The target was a GreA/GreB family elongation factor from Thalassotalea, or possibly one domain of it. Its binding site joined two kinds of surface: a helical face where aliphatic side chains lay among charged ones, and a largely nonpolar patch of strands and loops with backbone groups open to hydrogen bonding.

Target sequence: MKQQIINKVIEHLKQELTAISAAAKAAHSAAIDEQSIAETQYDTLAIEASYLAQGQSLRAQQLNQAINQIKSLSLATSNKVTLGSLVHLEQAEQGTQWFMILPAAPGFRCTIEQQEITVITPDSPVGKSLQGKQIDDEITLQLGTRKVSAEIIQLR

The starting design was an 88-residue minibinder: SRIIEKALRLKREGRSDYKEYIAEKFVNTPVEELRKLDPELAEEKEFVEEHGIDKEEALRILEEVLSQPPVAPEAVYEIRDRLARLLF

Backbone model:
């Protein structure tokens, strides 16, 4: 279950990386090949294309770092919620929820074995509420402007 | 996103009304109408409504993304990532 979630998340991040890399190549080509506009505007167009390419490169670097970090995660079960934990919560009057604690892709959803999994990051409001908790712990989730009581019923 | 691209163009031209433009399209335009104009931005507004995210906070995030050097596809990925980090 956890490895399948990891594979879906990595696939998702690689799709974003591919889209950003394609956009970076297009912007770079436009900056190099521009000659159709008045020469007085040439420096402005090249600067804009370079600026866009630099922003794309930074995001691509962050995505590569996230992918590598996720690939290197230990998937071993812990008795406390930590990075790489898969947490099953029972919420009062709202049923159950599965959260996977990962360093990236917050809010990403996938379905594995007919269970909907939501990725959360450890330093988010939901992530902070879960950090270090154990099975049977009751927690308060901060969901936007609302607080919801939940219990950890599985920790994998 | 055509709406994000237009907002960025208005900002680049030095126009001060680019923030009002994005606020009108994101906050004041119903999801059903927004979906016809800009399906990508409509998905972000649906995410905001689904999770009970404060509209003013979501608008500030859009404005922050517009202050960076985004490419149109990257802009929507960055918006979703920042909105999701408010909860997840």
């Amino acid at each position: 279950m956890k490895q399948q979630i990891i594979n879906k998340v990595i696939e998702h991040l690689k799709q974003e990386l591919t889209a950003i890399s394609a956009a970076a190549k297009a912007a770079h080509s436009a900056a190099i090949d521009e000659q159709s506009i008045a020469e007085t505007q040439y420096d402005t167009l090249a600067i804009e294309a370079s600026y866009l390419a630099q922003g794309q490169s930074l995001r691509a670097q962050q995505l590569n770092q996230a992918i590598n970090q996720i690939k290197s995660l230990s998937l071993a079960t812990s008795n406390k919620v930590t990075l790489g934990s898969l947490v099953h919560l029972e919420q009062a009057e709202q049923g159950t929820q599965w959260f996977m604690i990962l360093p990236a892709a917050p809010g990403f959803r996938c379905t594995i074995e007919q269970q909907e999994i939501t990725v959360i990051t450890p330093d988010s409001p939901v992530g902070k509420s879960l950090q270090g908790k154990q099975i049977d712990d009751e927690i308060t989730l901060q969901l936007g402007t609302r607080k919801v009581s939940a219990e950890i019923i599985q920790l994998r | 996103s055509r709406i994000i691209e237009k907002a960025l163009r208005l900002k680049r031209e030095g126009r001060s009304d680019y923030k009002e433009y994005i606020a009108e399209k994101f906050v004041n335009t119903p999801v059903e109408e927004l979906r016809k104009l800009d399906p990508e931005l409509a998905e972000e507004k649906e995410f905001v409504e689904e999770h009970g995210i404060d509209k003013e906070e979501a608008l500030r995030i859009l404005e922050e993304v517009l202050s960076q050097p985004p490419v149109a596809p990257e802009a929507v990925y960055e918006i979703r990532d920042r909105l999701a980090r408010l909860l997840f």

Binding was never measured, and every structure and outcome described here is a computed prediction. In each round, a script chose mutations in the best binder so far, called the working design, and the variant was compared with it.

Round 1 combined p.Asp81Asn with p.Phe88Val and left the binder far less likely to bind, by the model. Binder Asp81 had rested on target Pro106. The terminal Phe88 had lain against target Pro106, Gly107, Thr118 and Ile120, its backbone hydrogen-bonded to Thr121 and Ser124. The variant could not be placed reliably and was discarded. Valine may have been too small to replace the ring, although the two mutations were not separated.

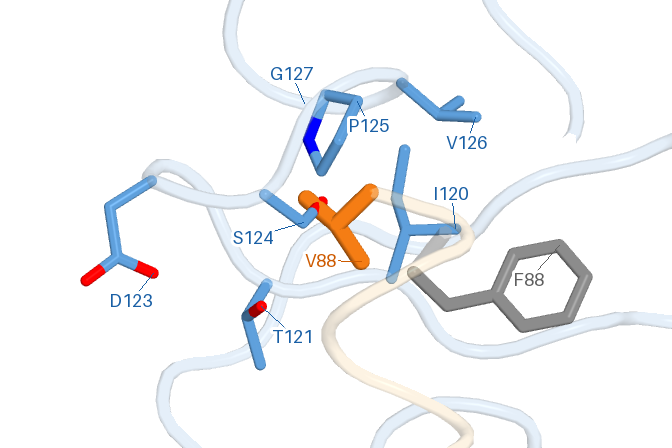
The p.Phe88Val variant laid onto the earlier pose near target Ile120, Thr121 and Ser124, with the old side chain gray, the new one orange and target residues blue. Throughout, dashed lines are the polar contacts of just the one model drawn; some don't hold up in repeat predictions, and the text doesn't count them.

In round 2, p.Glu74His and p.Tyr77Asn made predicted binding less likely. Binder His74 gained contact with target Ile20 and a hydrogen bond to Gln56, but Asn77 only grazed target Glu16, on which the tyrosine had leaned. A short polar side chain at 77 may have cost more than the histidine returned. The starting design was retained.

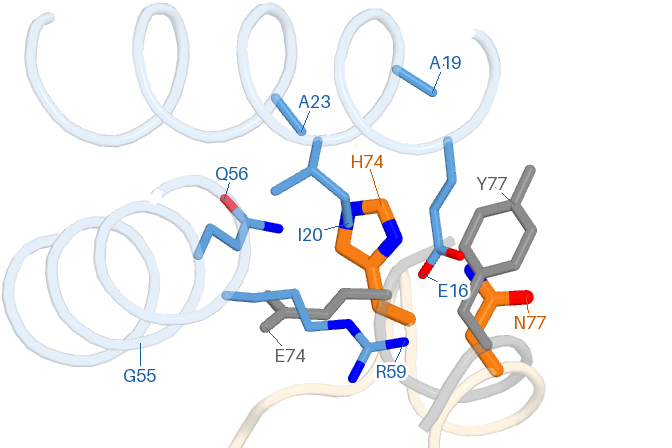
Mutations p.Glu74His and p.Tyr77Asn beside target Glu16, Ile20 and Gln56.

Round 3 introduced p.Pro73Val and p.Tyr77Leu, and the model judged the variant more likely to bind. Binder Pro73 had lacked a steady partner, whereas valine met target Ala19, Ile20 and Ala23. Leu77 kept the contact with target Glu16 and added Ile20 and Arg59, while binder Glu74 gained a hydrogen bond to target Ser57. Aliphatic side chains plausibly suited this nonpolar stretch of target helix. Both mutations entered the working design.

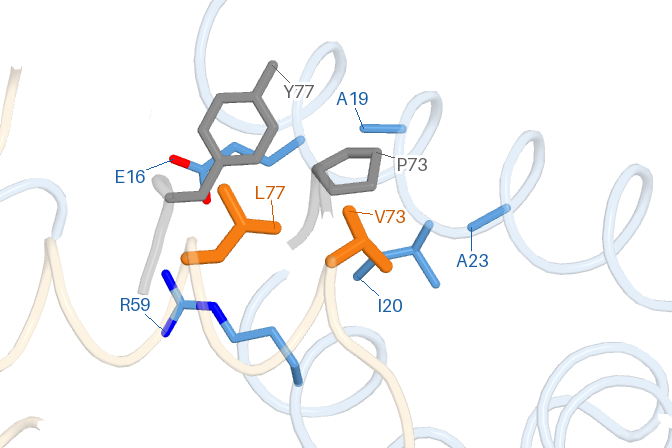
Mutations p.Pro73Val and p.Tyr77Leu with target Glu16, Ala19, Ile20, Ala23 and Arg59.

With p.His51Tyr and p.Pro70Ile, round 4 raised the predicted likelihood of binding. Binder His51 had only skimmed the target, but tyrosine settled against target Leu143 and formed a main-chain hydrogen bond with Thr145. Binder position 70 gave up its contact with the target's own Tyr51, and the salt bridge from binder Glu50 to target Arg109 disappeared. The closer fit along the Leu143 loop may have outweighed these losses, though neither mutation was tested alone. Both were carried forward.

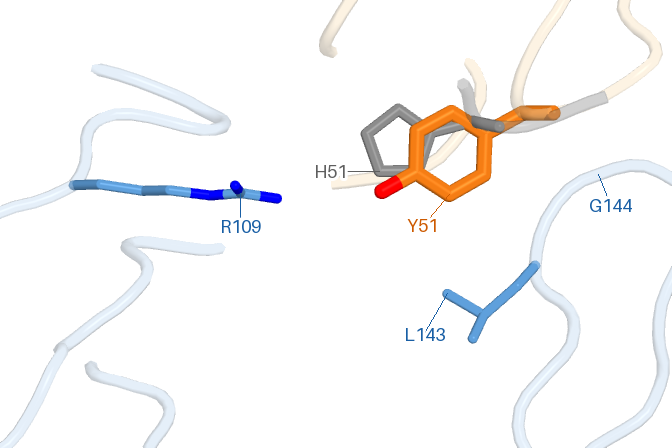
Mutation p.His51Tyr near target Arg109, Leu143 and Gly144.

Round 5 tested p.Tyr51Arg with p.Leu77Gln, a variant about as likely to bind, by the model, as the working design. Binder Arg51 lost the tyrosine's contacts and brought positive charge close to target Arg109. Gln77 lost target Ile20 but hydrogen-bonded to Arg59 and the backbone of Glu16. These bonds may have offset the losses. Neither mutation was kept.

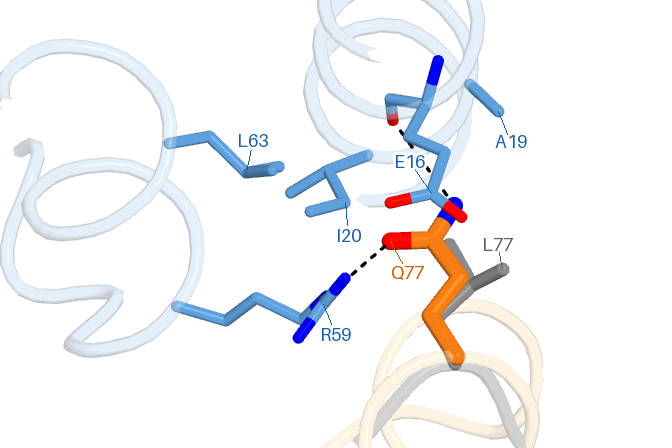
Mutation p.Leu77Gln among target Glu16, Ile20 and Arg59.

After p.Tyr51Gln and p.Phe88His in round 6, binding was computed to be far less likely. No dependable arrangement of the complex emerged, so new contacts could not be read. The binder had lost both the tyrosine beside target Leu143 and the phenyl ring beside target Pro106 and Ile120. Histidine is aromatic but smaller and more polar, perhaps a poor match for that patch. The pair was rejected.

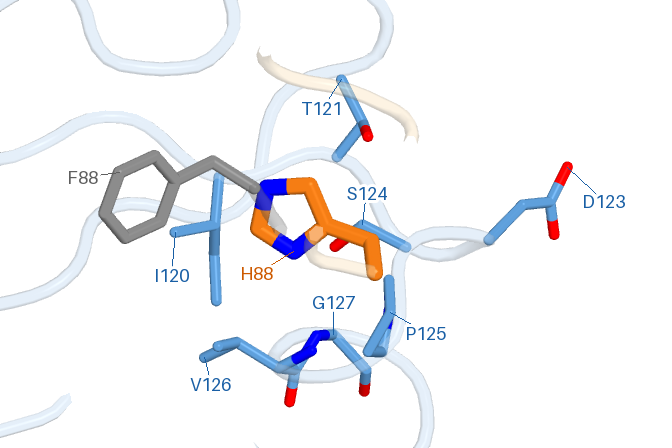
The p.Phe88His variant laid onto the earlier pose, near target Ile120, Ser124 and Val126.

Round 7 paired p.Tyr51Pro with p.Phe88Leu, and the model found this binder far less likely to bind. The same ring contacts were at stake, and again no trustworthy pose resulted. Leucine preserved hydrophobicity without a flat aromatic face, while proline could have distorted the binder's fourth helix. Either might explain the result, and the working design stood.

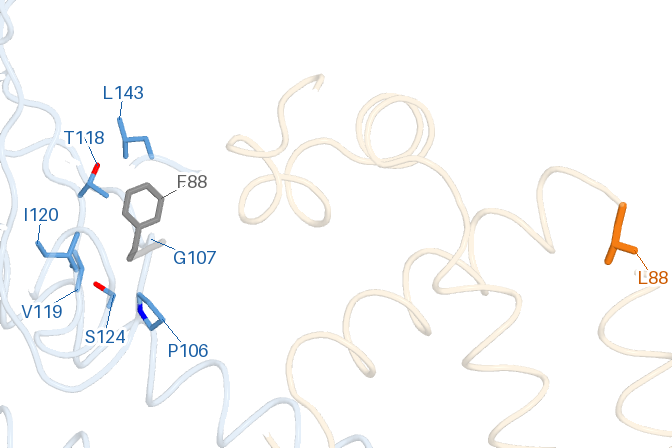
The p.Phe88Leu variant laid onto the earlier pose, near target Pro106, Gly107 and Ile120.

In round 8, p.Arg12Gln and p.Glu13Pro left the predicted chance of binding essentially unchanged. Binder Arg12 had touched target Thr44 and Leu45 and formed a salt bridge with Glu48. Glutamine held none of these, and binder position 13 had no lasting contact before or after. The bridge apparently contributed little, as is common for ion pairs exposed to water. The variant was set aside.

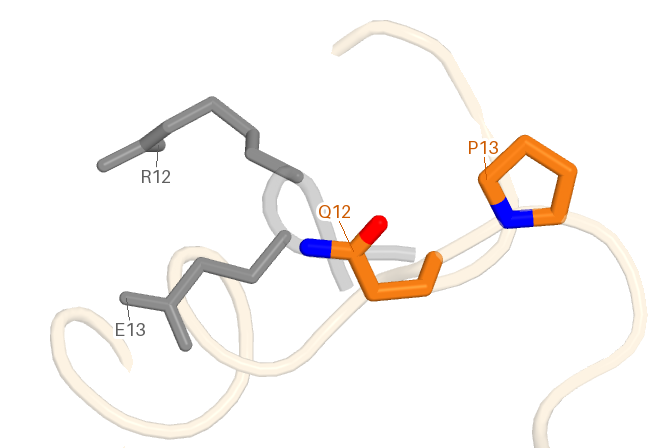
Mutations p.Arg12Gln and p.Glu13Pro, with the old binder laid onto the new pose and no target residue close enough to draw.

Round 9 brought p.Glu78Asp and p.Leu87Ala, with little effect on how likely the model considered binding. Binder Asp78 still touched target Arg59 but no longer formed a salt bridge. Leu87 had contacted target Leu143 and Gly144 and made backbone hydrogen bonds to Ser124 and Val126, whereas alanine merely brushed the surface. A new hydrogen bond from binder Arg85 to the backbone of target Pro103 may have compensated, but the contacts did not fully explain the tolerance. Neither change was adopted.

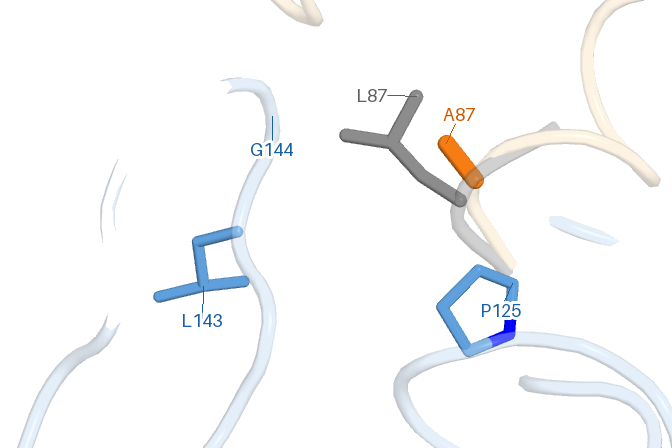
Mutation p.Leu87Ala beside target Pro125, Leu143 and Gly144.

The round 10 variant, carrying p.Tyr51Gln and p.Val73Tyr, was less likely to bind, by the model. Binder Gln51 lost the contact with target Leu143 and the backbone bond to Thr145. Tyr73 covered target Ala19 and Ala23, as valine had, and reached Ile20, which binder Glu74 ceased to touch. The looser loop contact or the added bulk at 73 could have been responsible, and both mutations were dropped.

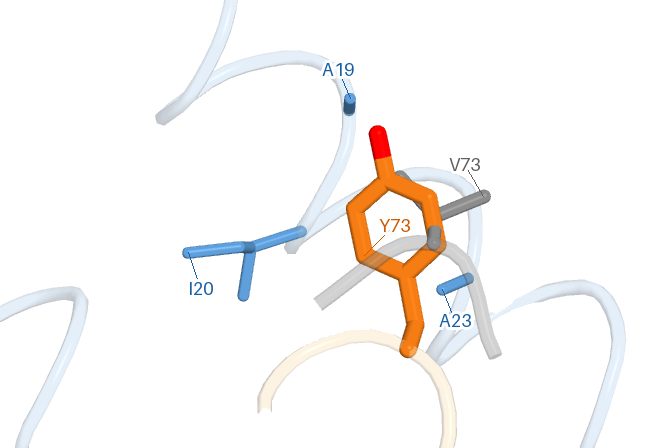
Mutation p.Val73Tyr against target Ala19, Ile20 and Ala23.

Round 11 applied p.Tyr51Phe and p.Gly52Thr, and predicted binding was about as likely as before. Binder Phe51 made only glancing contact with the target loop from Leu143 to Thr145, while Thr52 sat against target Thr145 more fully than glycine had. One contact may have substituted for its neighbor. The working design did not change.

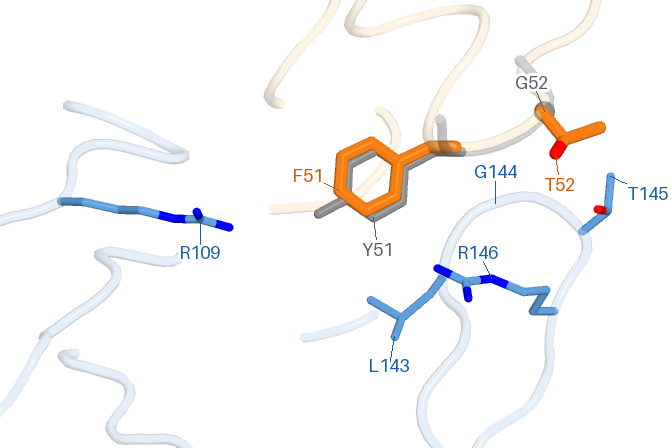
Mutations p.Tyr51Phe and p.Gly52Thr near target Arg109, Leu143 and Thr145.

In round 12, p.Leu77Ile and p.Leu87Ile produced a binder that the model rated more likely to bind. Ile77 met the same target residues as leucine: Glu16, Ile20 and Arg59. Ile87 retained target Leu143 and the backbone bond to Val126, but lost Gly144 and the bond to Ser124. Elsewhere, binder Lys11 formed a salt bridge with target Glu48, and binder Phe88 traded target Val126 for Leu143. Branching nearer the backbone may have refined the fit, though the contacts gave no clear reason for the gain. Both isoleucines joined the working design.

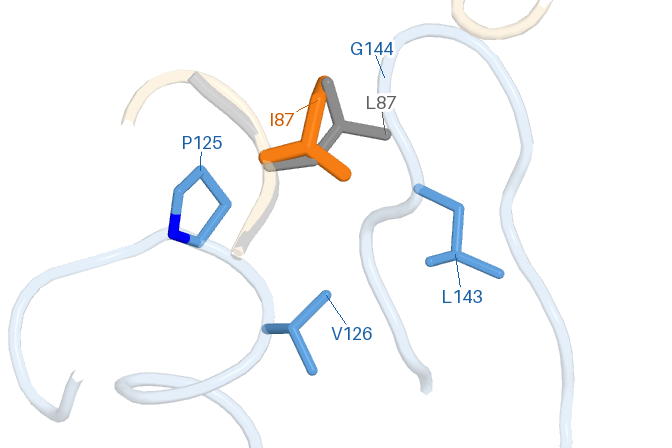
Mutation p.Leu87Ile with target Pro125, Val126, Leu143 and Gly144.

Round 13, with p.Val71Ala and p.Glu74Ala, made binding neither clearly more nor less likely in the model. Binder Glu74 had lain against target Ile20 and Arg59 and hydrogen-bonded to Ser57 and the Arg59 backbone, and alanine kept little of this. Binder position 71 moved from target Leu52 to Gln56, and nearby binder Gln68 and Pro69 found hydrogen bonds to target Arg59 and Gln56, respectively. This segment seemed able to change partners at little cost. The variant was not retained.

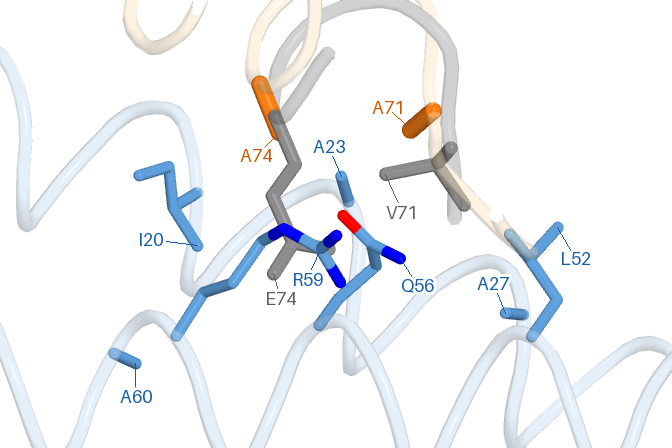
Mutations p.Val71Ala and p.Glu74Ala near target Ile20, Leu52, Gln56 and Arg59.

When round 14 combined p.Glu74Lys and p.Ala84Ile, predicted binding became far less likely. Binder Lys74 lost the glutamate's hydrogen bonds and scarcely reached target Leu52 and Gln56, while Ile84 stayed on target Pro106 as alanine had. The salt bridges to target Glu48 also vanished. Since alanine had been tolerated at 74, a positive charge near target Arg59 or crowding at 84 seemed more plausible than loss of the glutamate alone. The pair was discarded.

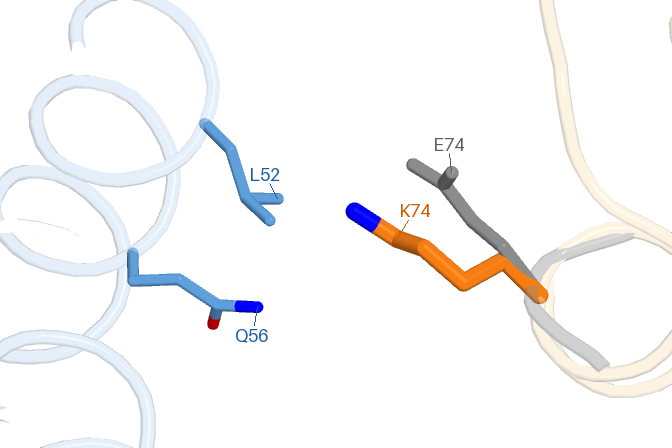
Mutation p.Glu74Lys near target Leu52 and Gln56, with the old binder laid onto the new pose.

Round 15 tried p.Lys11Arg and p.Ile87Val, and the computed likelihood of binding held roughly level. Binder Arg11 did not maintain the lysine's salt bridge with target Glu48, again suggesting that ion pairs there mattered little. Val87 preserved both the contact with target Leu143 and the backbone bond to Val126. The working design stayed in place.

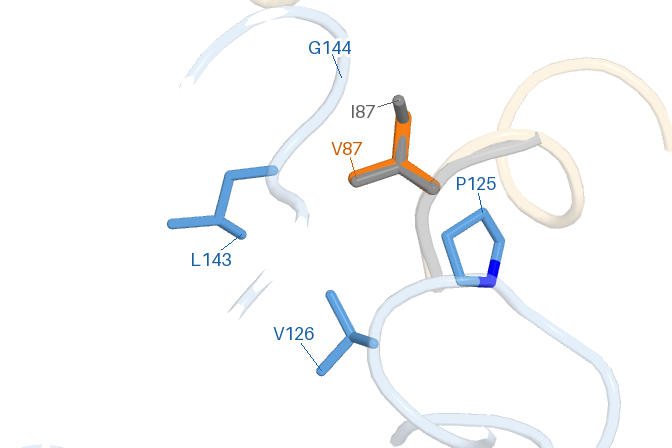
Mutation p.Ile87Val beside target Val126 and Leu143.

In round 16, p.Glu44Met accompanied p.Ile87Val, giving a binder about equally likely to bind, by the model. Binder position 44 had no persistent target contact with either side chain, and Val87 again reproduced the isoleucine's interactions with target Val126 and Leu143. The smaller branched residue appeared sufficient, but neither mutation was taken forward.

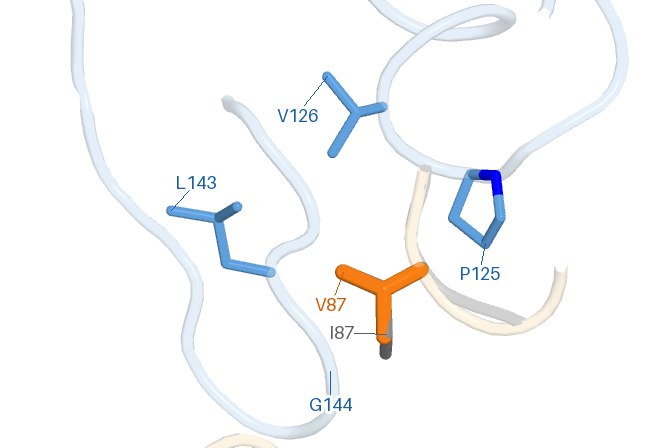
Mutation p.Ile87Val with target Pro125, Val126, Leu143 and Gly144.

Round 17 introduced p.Ala84Val and p.Phe88Tyr, which the model found about as likely to bind as the working design. Binder Val84 remained on target Pro106. Tyr88 kept target Ile120 and the backbone bonds to Thr121 and Ser124, while exchanging its other neighbors for Phe99 and Val126. A six-membered aromatic ring apparently sufficed to seat the terminus, even with an added hydroxyl. The working design kept Ala84 and Phe88.

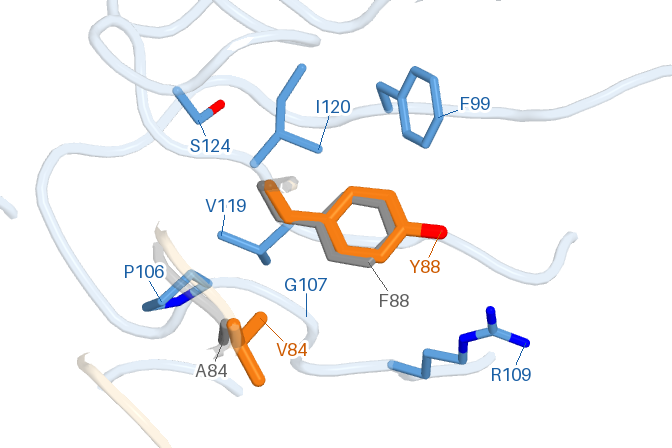
Mutations p.Ala84Val and p.Phe88Tyr among target Phe99, Pro106, Ile120 and Ser124.

With p.Ile87Ala and p.Phe88Gln in round 18, the binder was predicted to be far less likely to bind. The pose shifted, Ala87 lost steady contact, and binder Tyr51 left target Leu143 and Thr145. Gln88 still touched target Ile20 and made backbone bonds to Ser124 and Val126, but lost the ring's other contacts and the bonds to Thr121. Alanine at 87 had been tolerated earlier in a different background, so the missing ring was the likelier cause. The variant was rejected.

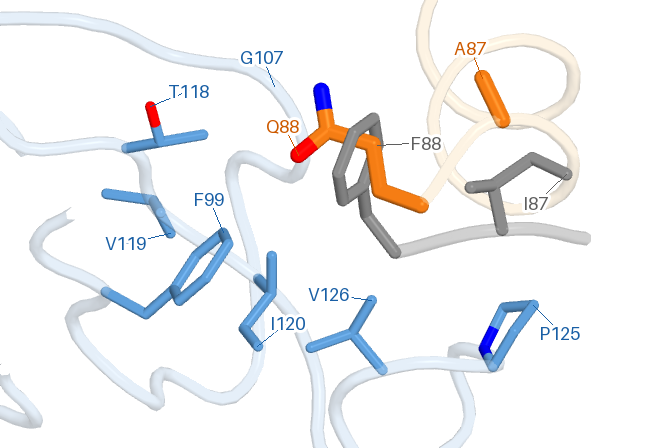
Mutations p.Ile87Ala and p.Phe88Gln near target Phe99, Ile120 and Val126.

The best design overall was the one from round 12, far more likely to bind than the start, by the model, and with a confidently predicted interface. It carried p.His51Tyr, p.Pro70Ile, p.Pro73Val, p.Tyr77Ile (by way of leucine) and p.Leu87Ile.

Final sequence: SRIIEKALRLKREGRSDYKEYIAEKFVNTPVEELRKLDPELAEEKEFVEEYGIDKEEALRILEEVLSQPIVAVEAVIEIRDRLARLIF

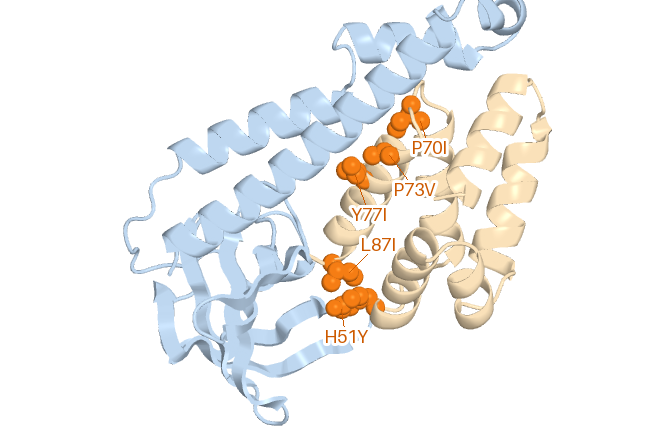
The whole final complex, with the target pale blue, the binder pale orange and side chains that differ from the start shown as orange spheres.

Above all, the predictions favored phenylalanine or tyrosine at binder position 88, with the ring against target Ile120 and the backbone bonded to Thr121 and Ser124. Every variant with valine, leucine, histidine or glutamine there fared far worse, although each carried a second mutation. Next to it, isoleucine or valine at 87 suited target Leu143, and alanine or valine at 84 suited target Pro106. Tyrosine at binder position 51 engaged the target loop at Leu143 and Thr145, though paired changes showed that it could be replaced.

On the helical face, the predictions favored compact aliphatic residues: valine at binder position 73 against target Ala19, Ile20 and Ala23, and isoleucine or leucine at 77 against target Glu16, Ile20 and Arg59. Binder Glu74, Glu78 and Asp81 gave target Arg59 an acidic surround, yet individual salt bridges, particularly those to target Glu48, appeared dispensable. Besides loss of the terminal ring, the combinations to avoid were binder Lys74 with Ile84, His74 with Asn77, and Gln51 with Tyr73.